The target was a bacterial DUF2147 domain-containing protein.

Target sequence: MHFLIPAFLALALGVTTLTGGAAAASIEGSWAGGGTVRLKDGGVEKVRCRVKYEPGTGKTFVLYANCAHSNGTFQQSGRVVQRSSSQYTGRLYSEQYSVSGDVSIKVSGSRQTVTAVSPKGSATLTLRKQ

Starting antibody Fv, with the heavy and light chains each numbered sequentially: VH: EVQLVQSGAEVKKPGESLKISCKGSGYTFTFDYMGWVRQMPGKGLEWMGIIHIYFSSTRYSPSFQGQVTISADKSITTAYLQWSSLKASDTAMYYCARGIVLENTLQYDLWGQGTLVTVSS VL: DIVMTQTPLSSPVTLGQPASISCRSSQSVLRGGIVNFLSWLQQRPGQPPRLLIYEASKRASGVPDRFSGSGAGTDFTLKISRVEAEDVGVYYCMQTVQHPSTFGGGTKVEIK

Folding the sequences together gives this model.
Amino acid sequence: MHFLIPAFLALALGVTTLTGGAAAASIEGSWAGGGTVRLKDGGVEKVRCRVKYEPGTGKTFVLYANCAHSNGTFQQSGRVVQRSSSQYTGRLYSEQYSVSGDVSIKVSGSRQTVTAVSPKGSATLTLRKQ
Amino acid sequence: EVQLVQSGAEVKKPGESLKISCKGSGYTFTFDYMGWVRQMPGKGLEWMGIIHIYFSSTRYSPSFQGQVTISADKSITTAYLQWSSLKASDTAMYYCARGIVLENTLQYDLWGQGTLVTVSS
Amino acid sequence: DIVMTQTPLSSPVTLGQPASISCRSSQSVLRGGIVNFLSWLQQRPGQPPRLLIYEASKRASGVPDRFSGSGAGTDFTLKISRVEAEDVGVYYCMQTVQHPSTFGGGTKVEIK
């Protein structure tokens, strides 16, 4: 049986940490952390992710996520739009599992909280700027 | 302008190697997928596989697994389809197609002009 | 693999008359209760395929409104309300719900 948990969550390849204490609101760059995925079928898994954000056009950022759970690794990509100095919303897509979901991100300094929701379940992650 | 431009037609002999290319322009190449589709003379379309450009992760149709290699070079915004040893049955038109997520689903919204590969014994 | 079956194989039509093409999948391409991973492609003679319809019923950019798609789950239809000379070609349905993605066998639309 395939693990469906990874279908949602964001990830990135590892990249270097942010240097030096500029304004904390920019999402661009590399982040890492973990959280919990809750499946509609009741399954709960812990995950850890590395996430890279790259600027797109306008207020759009593209995200790339590399994630791991107890039974393997998975990748996701998506697009988010900056809605305020601290809030981003958008969508994630998992080609592997043919699942799209909504993502909401709140950035506070060098931390972000990510909430994702799809028909297959939900996830909450806390990431730190690298 | 957003486009995919494929390398030119090829005439090859059985046993030879071949690498054909698909160059994307007018969009951010790493944001999207690239698929490859075969069309044998007078026949329909066959999905060969897909690559996620950023991750360089590939998926192949079982019919083509081990028969071809899909790859990309991000620095020149180019995807590739490669054979190590061509067969006469590889004679076909080969299309690249950009995969994007339109609303909720992966769709192939942009197609290259095709590369005709002729393998004659 | 999901088998996509198109009918008819050939659809000769008189200019200005409608055409209707059926596609049936061997497994549902519906996910999340509302999203159909079904697209329609057009291939004019000597040209690459072109995306017409995505998510069963949504027209791709630049596609005329005489093209419409309908259906859900396993049964889908592409309609051309008034066939024009430029609509000659082969039409394919395609699922992208699981790997390998698969195409229908094609329906040739031609003017009689």
């Amino acid at each position: 049986m395939h693990f469906l948990i990874p279908a949602f969550l964001a990830l990135a390849l590892g990249v270097t940490t942010l240097t030096g204490g500029a304004a904390a609101a920019s999402i661009e760059g590399s982040w890492a952390g973990g959280g919990t995925v809750r499946l509609k079928d009741g399954g709960v898994e812990k995950v850890r992710c590395r996430v890279k954000y790259e600027p797109g056009t306008g207020k759009t950022f593209v995200l790339y996520a590399n994630c791991a759970h107890s039974n393997g690794t998975f990748q996701q990509s998506g697009r988010v739009v900056q809605r305020s100095s601290s809030q981003y919303t958008g969508r994630l897509y998992s080609e592997q599992y043919s699942v799209s979901g909504d993502v909401s991100i709140k950035v506070s300094g060098s931390r972000q909280t990510v909430t994702a929701v799809s028909p297959k379940g939900s996830a909450t992650l806390t990431l730190r700027k690298q | 302008e957003v486009q995919l431009v494929q390398s030119g037609a090829e005439v090859k002999k059985p046993g030879e190697s071949l690498k054909i290319s698909c160059k994307g322009s007018g969009y951010t190449f790493t944001f999207d997928y690239m698929g490859w589709v075969r069309q044998m003379p007078g026949k329909g379309l066959e999905w060969m596989g897909i690559i996620h450009i950023y991750f360089s992760s590939t998926r192949y149709s079982p019919s083509f697994q081990g028969q071809v290699t899909i790859s990309a070079d991000k620095s020149i915004t180019t995807a590739y389809l490669q054979w190590s040893s061509l067969k006469a049955s590889d004679t076909a038109m080969y299309y690249c197609a950009r995969g994007i997520v339109l609303e909720n689903t992966l769709q192939y919204d942009l197609w290259g002009q095709g590369t005709l590969v002729t393998v004659s014994s | 693999d999901i088998v996509m079956t198109q009918t008819p194989l050939s659809s000769p039509v008189t200019l200005g008359q409608p055409a209707s093409i059926s596609c049936r999948s061997s497994q549902s391409v519906l996910r999340g209760g509302i999203v159909n991973f079904l697209s329609w492609l057009q291939q004019r003679p000597g040209q690459p395929p072109r995306l017409l319809i995505y998510e069963a019923s949504k027209r791709a950019s630049g596609v005329p409104d005489r093209f419409s798609g309908s259906g859900a789950g396993t049964d889908f239809t592409l309609k051309i309300s008034r066939v024009e000379a430029e609509d000659v070609g082969v039409y394919y349905c395609m699922q992208t719900v699981q790997h390998p993605s698969t195409f229908g066998g094609g329906t040739k639309v031609e003017i009689k």

However plausible, the structures and binding effects described here were computed, not measured.

## Step 1: heavy Tyr33

Heavy tyrosine 33 was changed to phenylalanine. Judged against the parent, here the starting design, the variant's predicted hold on the target was neither firmer nor looser. Both rings lay against target Tyr93 and Glu95, which suggested that the hydroxyl added little. Heavy Phe55 lost its contact with target Gln76, and the change was not kept.

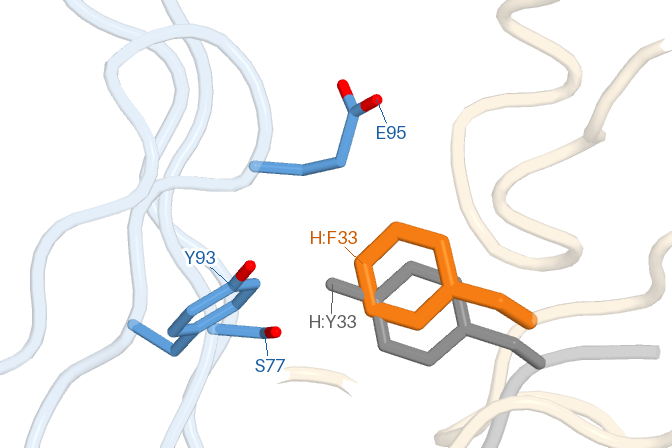
Heavy tyrosine 33 (gray) to phenylalanine (orange), with target Ser77, Tyr93 and Glu95 in blue. Only one of the repeated predictions is pictured each time, with dashes for its possible hydrogen bonds; a bond that most other predictions lack is treated as absent in the text.

## Step 2: heavy Phe55

Changing heavy phenylalanine 55 to methionine was predicted to render the binder far less potent than the parent. The ring had rested across target Tyr64, Ala65, Asn66, Gln75 and Gln76, all in strands. With methionine, the complex could not be modelled reliably. A flexible chain, although hydrophobic, probably could not replace a broad, rigid face. The parent was retained.

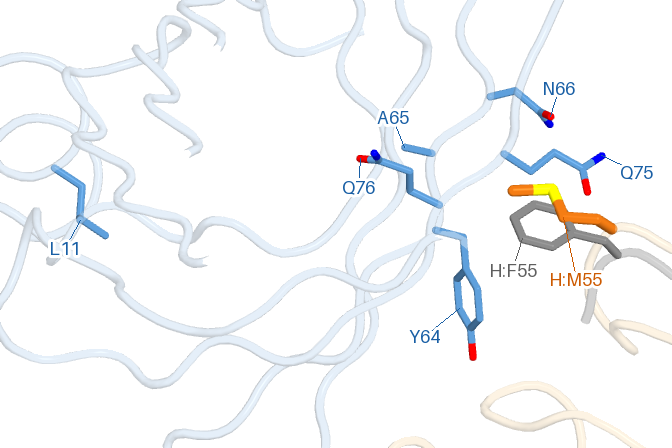
Heavy phenylalanine 55 to methionine, with target Tyr64, Ala65, Asn66, Gln75 and Gln76.

## Step 3: heavy Phe31 and Tyr33, light Gly32

Heavy phenylalanine 31 to aspartate, heavy tyrosine 33 to asparagine and light glycine 32 to alanine were introduced together, and the computed verdict for binding was severe impairment. In the parent, heavy Phe31 met target Val62, Tyr64 and Arg79, heavy Tyr33 met target Tyr93 and Glu95, and light Gly32 grazed target Pro119. The variant had no dependable binding geometry. Trading two rings for small polar groups may have removed too much packing, but no single change could be blamed. None was kept.

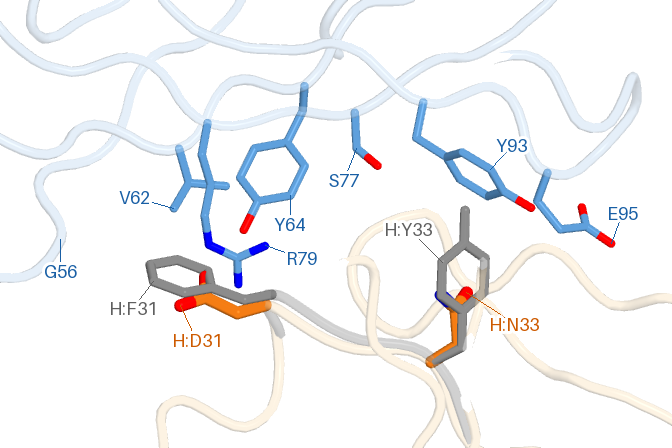
Heavy phenylalanine 31 to aspartate and tyrosine 33 to asparagine, laid onto the parent's pose beside target Val62, Tyr64, Arg79, Tyr93 and Glu95.

## Step 4: heavy Tyr54

With heavy tyrosine 54 changed to methionine, the binder was expected to bind much less readily. The tyrosine had leaned on target Tyr64, and without it the antibody's placement became uncertain. Contact between the two aromatic rings seemed to supply something that methionine could not, and tyrosine stayed.

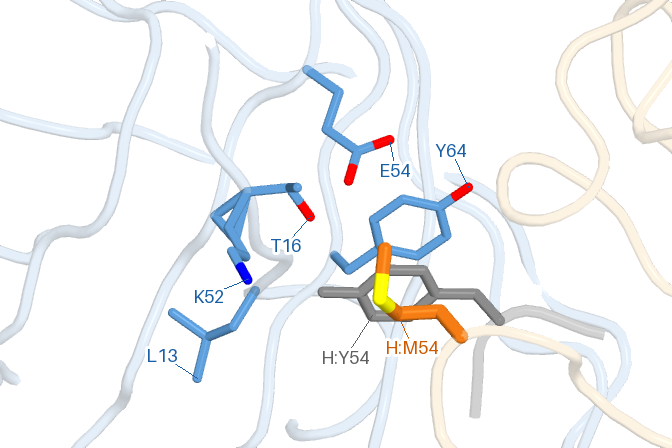
Heavy tyrosine 54 to methionine, with target Lys52, Glu54 and Tyr64.

## Step 5: heavy Asn104

Heavy asparagine 104 was changed to arginine, and the variant's modelled hold was firmer than the parent's. Asparagine had hydrogen-bonded to target Arg91 and, through its backbone, to target Ser100. Arginine lay along target Arg91 and formed a salt bridge with target Asp102. The new ion pair apparently outweighed both the nearby like charge and a lost contact between heavy Phe31 and target Arg79. This variant became the parent.

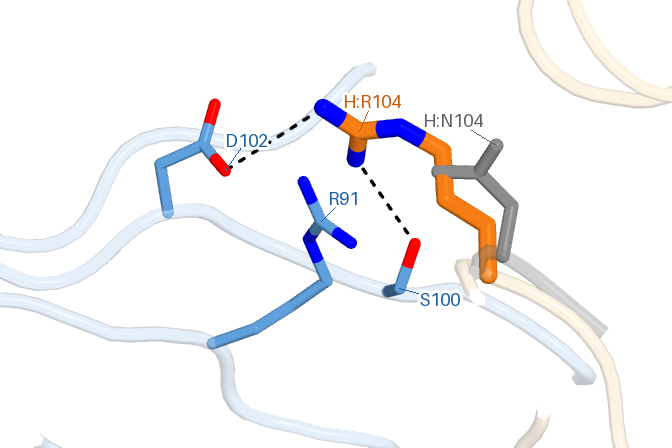
Heavy asparagine 104 to arginine, with target Arg91, Ser100 and Asp102.

## Step 6: heavy His52

Changing heavy histidine 52 to asparagine left the binder, by prediction, far less potent. Histidine had both pressed against target Tyr64 and hydrogen-bonded to target Ser77, whereas asparagine made no lasting contact, perhaps because it lacked the ring's surface and reach. Heavy Tyr33 picked up a hydrogen bond to target Ser77, and heavy Phe31 touched target Glu54, but these did not compensate. The change was dropped.

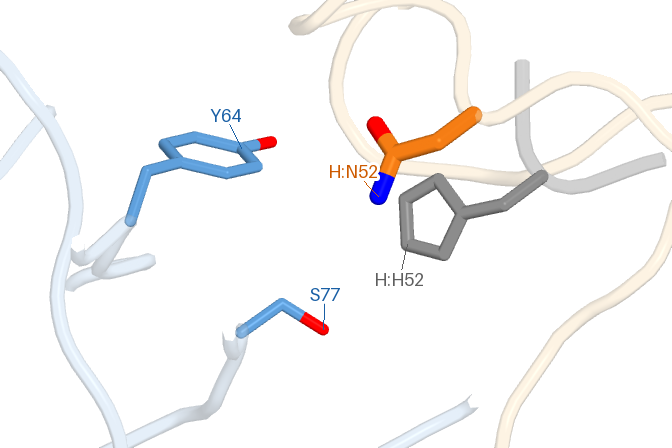
Heavy histidine 52 to asparagine, with target Tyr64 and Ser77.

## Step 7: heavy Tyr54 and Val101, light Phe37

This step combined heavy tyrosine 54 to isoleucine, heavy valine 101 to tryptophan and light phenylalanine 37 to histidine. The predicted result was a large impairment of binding. The original residues had touched target Tyr64, Tyr93 and Ser98, respectively, and no trustworthy complex emerged for the variant. Losing the ring at heavy 54 may have sufficed, as step 4 suggested, although crowding by tryptophan or the polarity of histidine could have contributed. The parent stood.

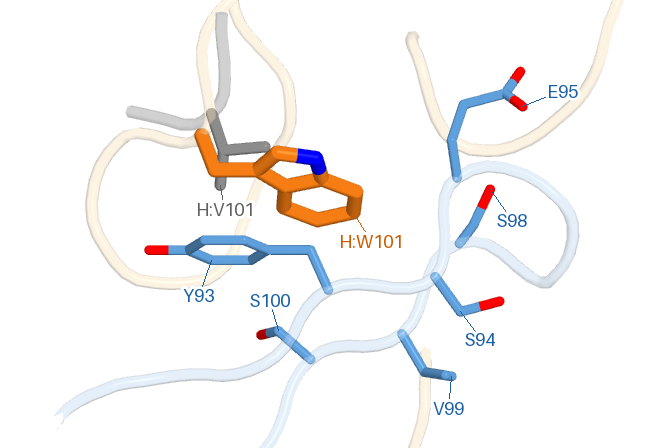
Heavy valine 101 to tryptophan, with target Tyr93, Glu95, Ser98 and Ser100.

## Step 8: heavy Phe31

After heavy phenylalanine 31 was changed to glycine, the binder was computed to bind about as before. The ring's contact with target Val62 gave way to a hydrogen bond from the glycine backbone to target Tyr64. Elsewhere, light Phe37 reached target Tyr93, while heavy Arg59 lost contact with target Gln96. A large side chain thus appeared dispensable at heavy 31, though the change was not carried forward.

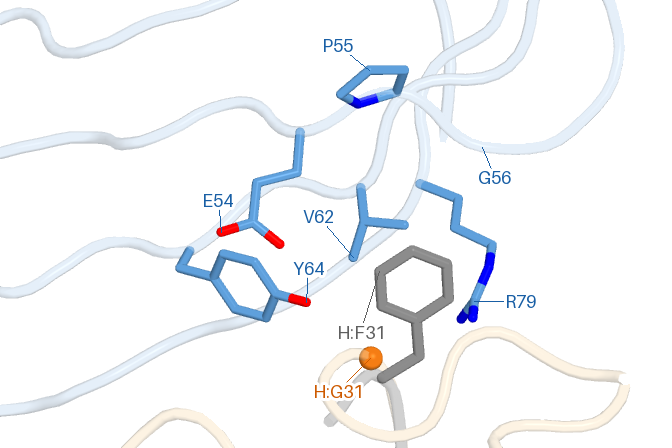
Heavy phenylalanine 31 to glycine, with target Glu54, Val62, Tyr64 and Arg79.

## Step 9: heavy Glu103

Heavy glutamate 103 was changed to tyrosine. Against the parent, the predicted hold was far looser. The glutamate's backbone had hydrogen-bonded to target Arg91, which tyrosine only brushed, and the neighbouring salt bridge from heavy Arg104 to target Asp102 disappeared. A negative charge here may have helped the binder's and the target's arginines to lie together. Glutamate was retained.

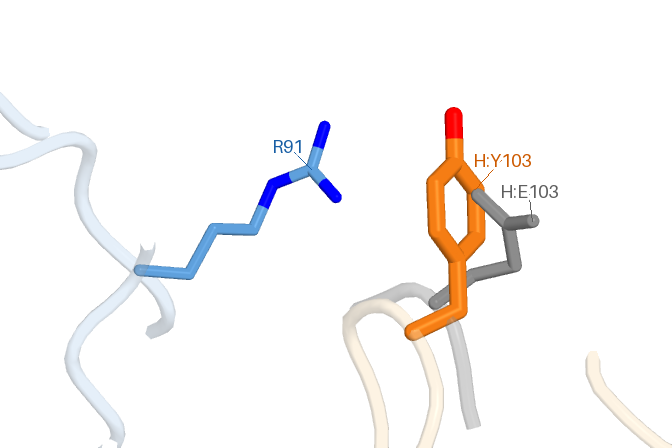
Heavy glutamate 103 to tyrosine, with target Arg91.

## Step 10: heavy Phe55

Changing heavy phenylalanine 55 to tyrosine was expected to make the binder less potent. The new ring still lay on target Tyr64 and Gln75 and added hydrogen bonds to the backbone of target Ala65 and Gln76, but it no longer packed against those two residues or target Asn66. The bonds probably did not repay the lost fit and the cost of stripping water from the hydroxyl. The setback was smaller than with methionine, but the change was rejected.

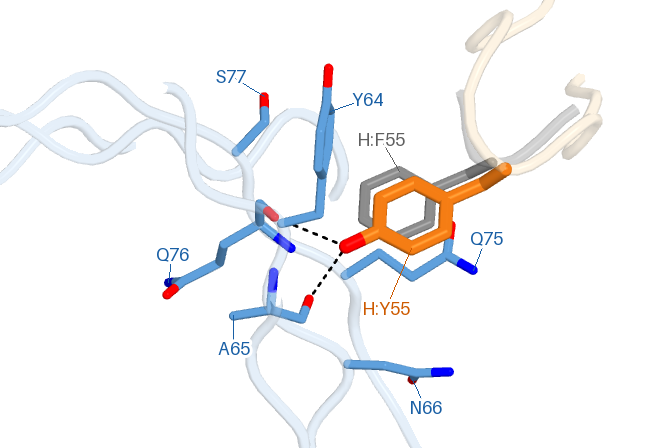
Heavy phenylalanine 55 to tyrosine, with target Tyr64, Ala65, Asn66, Gln75 and Gln76.

## Step 11: heavy Leu106

When heavy leucine 106 was changed to valine, the modelled verdict was a marked impairment of binding. Leucine had rested on target Tyr93, and the valine variant could not be placed on the target with confidence. Valine is also hydrophobic, but it is shorter and branches nearer the backbone, so it may have fallen short of the ring or disturbed the loop. Leucine stayed.

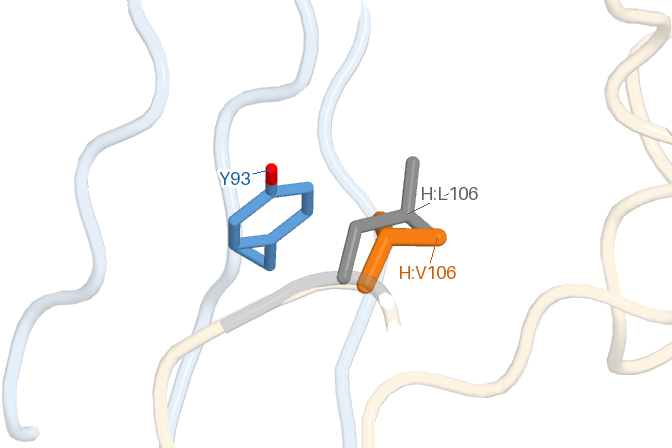
Heavy leucine 106 to valine, laid onto the parent's pose beside target Tyr93.

## Step 12: light Ser101

With light serine 101 changed to tyrosine, the binder was predicted to bind more readily. Serine had made no consistent contact, whereas tyrosine hydrogen-bonded to target Glu95, presumably because its longer side chain carried a hydroxyl out to the carboxylate. Light His99 stopped packing against that glutamate, but light Phe37 gained contact with target Tyr93 and heavy Arg59 hydrogen-bonded to target Gln96. The variant became the parent.

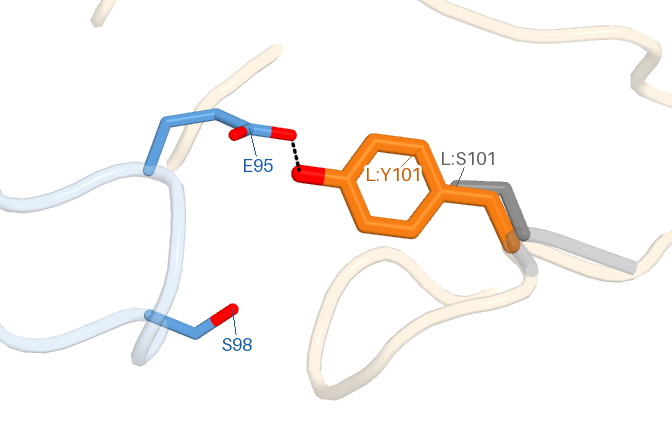
Light serine 101 to tyrosine, with target Glu95 and Ser98.

## Step 13: heavy Thr28, Phe31 and Glu103

Three heavy-chain changes came together: threonine 28 to lysine, phenylalanine 31 to alanine and glutamate 103 to aspartate. The computed hold was firmer than the parent's. Where threonine had lacked a stable partner, lysine lay against target Glu54 and Val62 and formed a salt bridge with the former. Alanine preserved the contact with target Val62, and aspartate preserved a salt bridge to target Arg91 that glutamate had by then formed.

Heavy Thr30 now bonded to target Tyr64 through its side chain instead of its backbone. Heavy His52 and Phe55 gained packing against target Ser77 and Gln76, respectively, while heavy Arg104 lost a hydrogen bond to target Ser100. The lysine's ion pair was a plausible source of the gain, but its effect was not isolated. All three changes were carried forward.

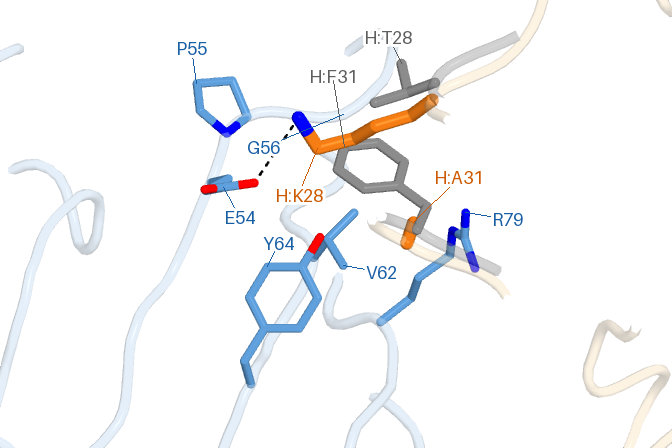
Heavy phenylalanine 31 to alanine and threonine 28 to lysine, with target Glu54, Val62, Tyr64 and Arg79.

## Step 14: heavy Asp32

Changing heavy aspartate 32 to phenylalanine left the predicted potency about equal to the parent's. A salt bridge with target Arg79 was reduced to a glancing contact, and heavy Thr30 returned to bonding target Tyr64 through its backbone. The contacts did not explain why losing this ion pair cost so little. The parent was kept.

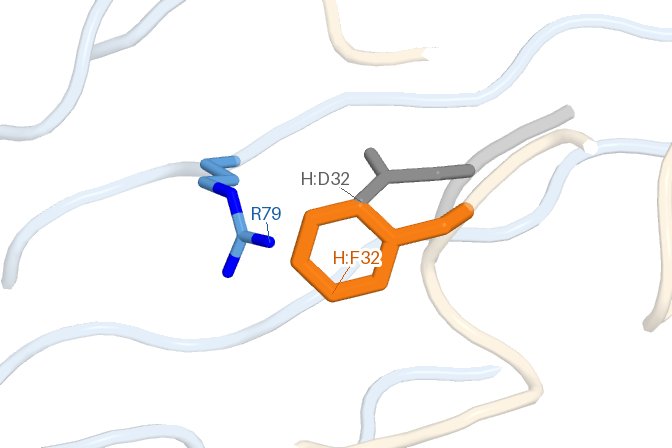
Heavy aspartate 32 to phenylalanine, with target Arg79.

## Step 15: heavy Phe55

For heavy phenylalanine 55 to valine, the predicted verdict was greatly impaired binding. Of the strand surface that the ring had covered, valine reached only target Gln75. Heavy His52 also lost its packing and hydrogen bond with target Ser77, and heavy Ser57 lost its bond to target Gln75. A backbone hydrogen bond from heavy Arg104 to target Ser100 did not make up the difference. The phenylalanine seemed to help seat its whole loop, and it was retained.

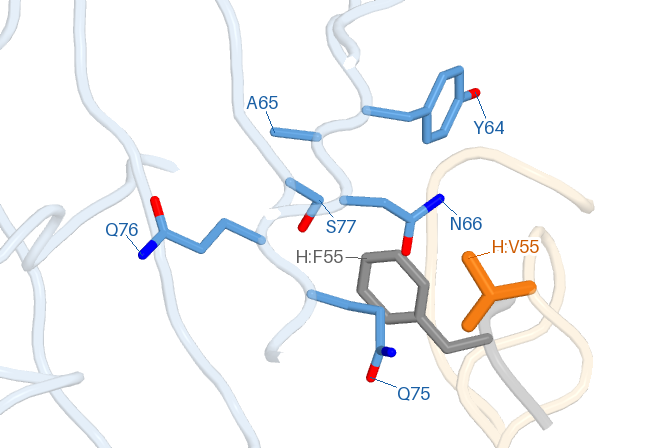
Heavy phenylalanine 55 to valine, with target Tyr64, Ala65, Asn66, Gln75, Gln76 and Ser77.

## Step 16: light Gly32

With light glycine 32 changed to tyrosine, the binder was expected to bind much as before. Glycine had scarcely reached target Pro119, whereas tyrosine lay against target Val99 and Pro119 and hydrogen-bonded to the backbone of target Ser98. The added contacts brought no clear benefit, possibly because ordering a large side chain on a loop had its own cost. The change was not adopted.

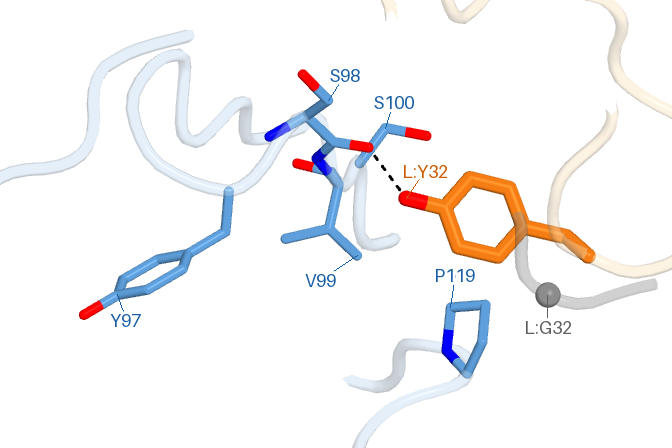
Light glycine 32 to tyrosine, with target Ser98, Val99 and Pro119.

## What the predictions favored

The best design was the variant from step 13, predicted to bind far better than the start. It carried heavy Lys28, Ala31, Asp103 and Arg104, together with light Tyr101.

Final sequence: VH: EVQLVQSGAEVKKPGESLKISCKGSGYKFTADYMGWVRQMPGKGLEWMGIIHIYFSSTRYSPSFQGQVTISADKSITTAYLQWSSLKASDTAMYYCARGIVLDRTLQYDLWGQGTLVTVSS VL: DIVMTQTPLSSPVTLGQPASISCRSSQSVLRGGIVNFLSWLQQRPGQPPRLLIYEASKRASGVPDRFSGSGAGTDFTLKISRVEAEDVGVYYCMQTVQHPYTFGGGTKVEIK

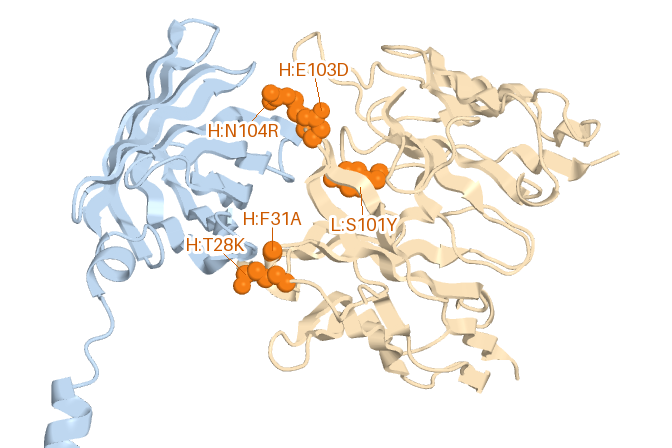
The final complex, with the target in pale blue, the binder in pale orange and the side chains that differ from the start as orange spheres.

Around target Tyr64, the predictions favored rings at heavy 52, 54 and 55: a histidine that also bonded to target Ser77, a tyrosine, and a phenylalanine spread across the strands. Against target Tyr93 they favored aliphatic packing from heavy Leu106, accompanied by heavy Val101, which was never varied alone.

The target's charged residues were best met by arginine at heavy 104 for Asp102, an acidic side chain at heavy 103 for Arg91, and tyrosine at light 101 for Glu95. Lysine at heavy 28, facing target Glu54, was favored as part of a combination. Heavy 31 could be small, and heavy 33 did not need its hydroxyl.

The changes to avoid were removing any of the rings at heavy 52, 54 and 55, adding a hydroxyl at heavy 55, shortening heavy Leu106, and replacing the acid at heavy 103 with a bulky neutral ring. New aromatic side chains at position 32 of either chain were tolerated but brought no predicted gain.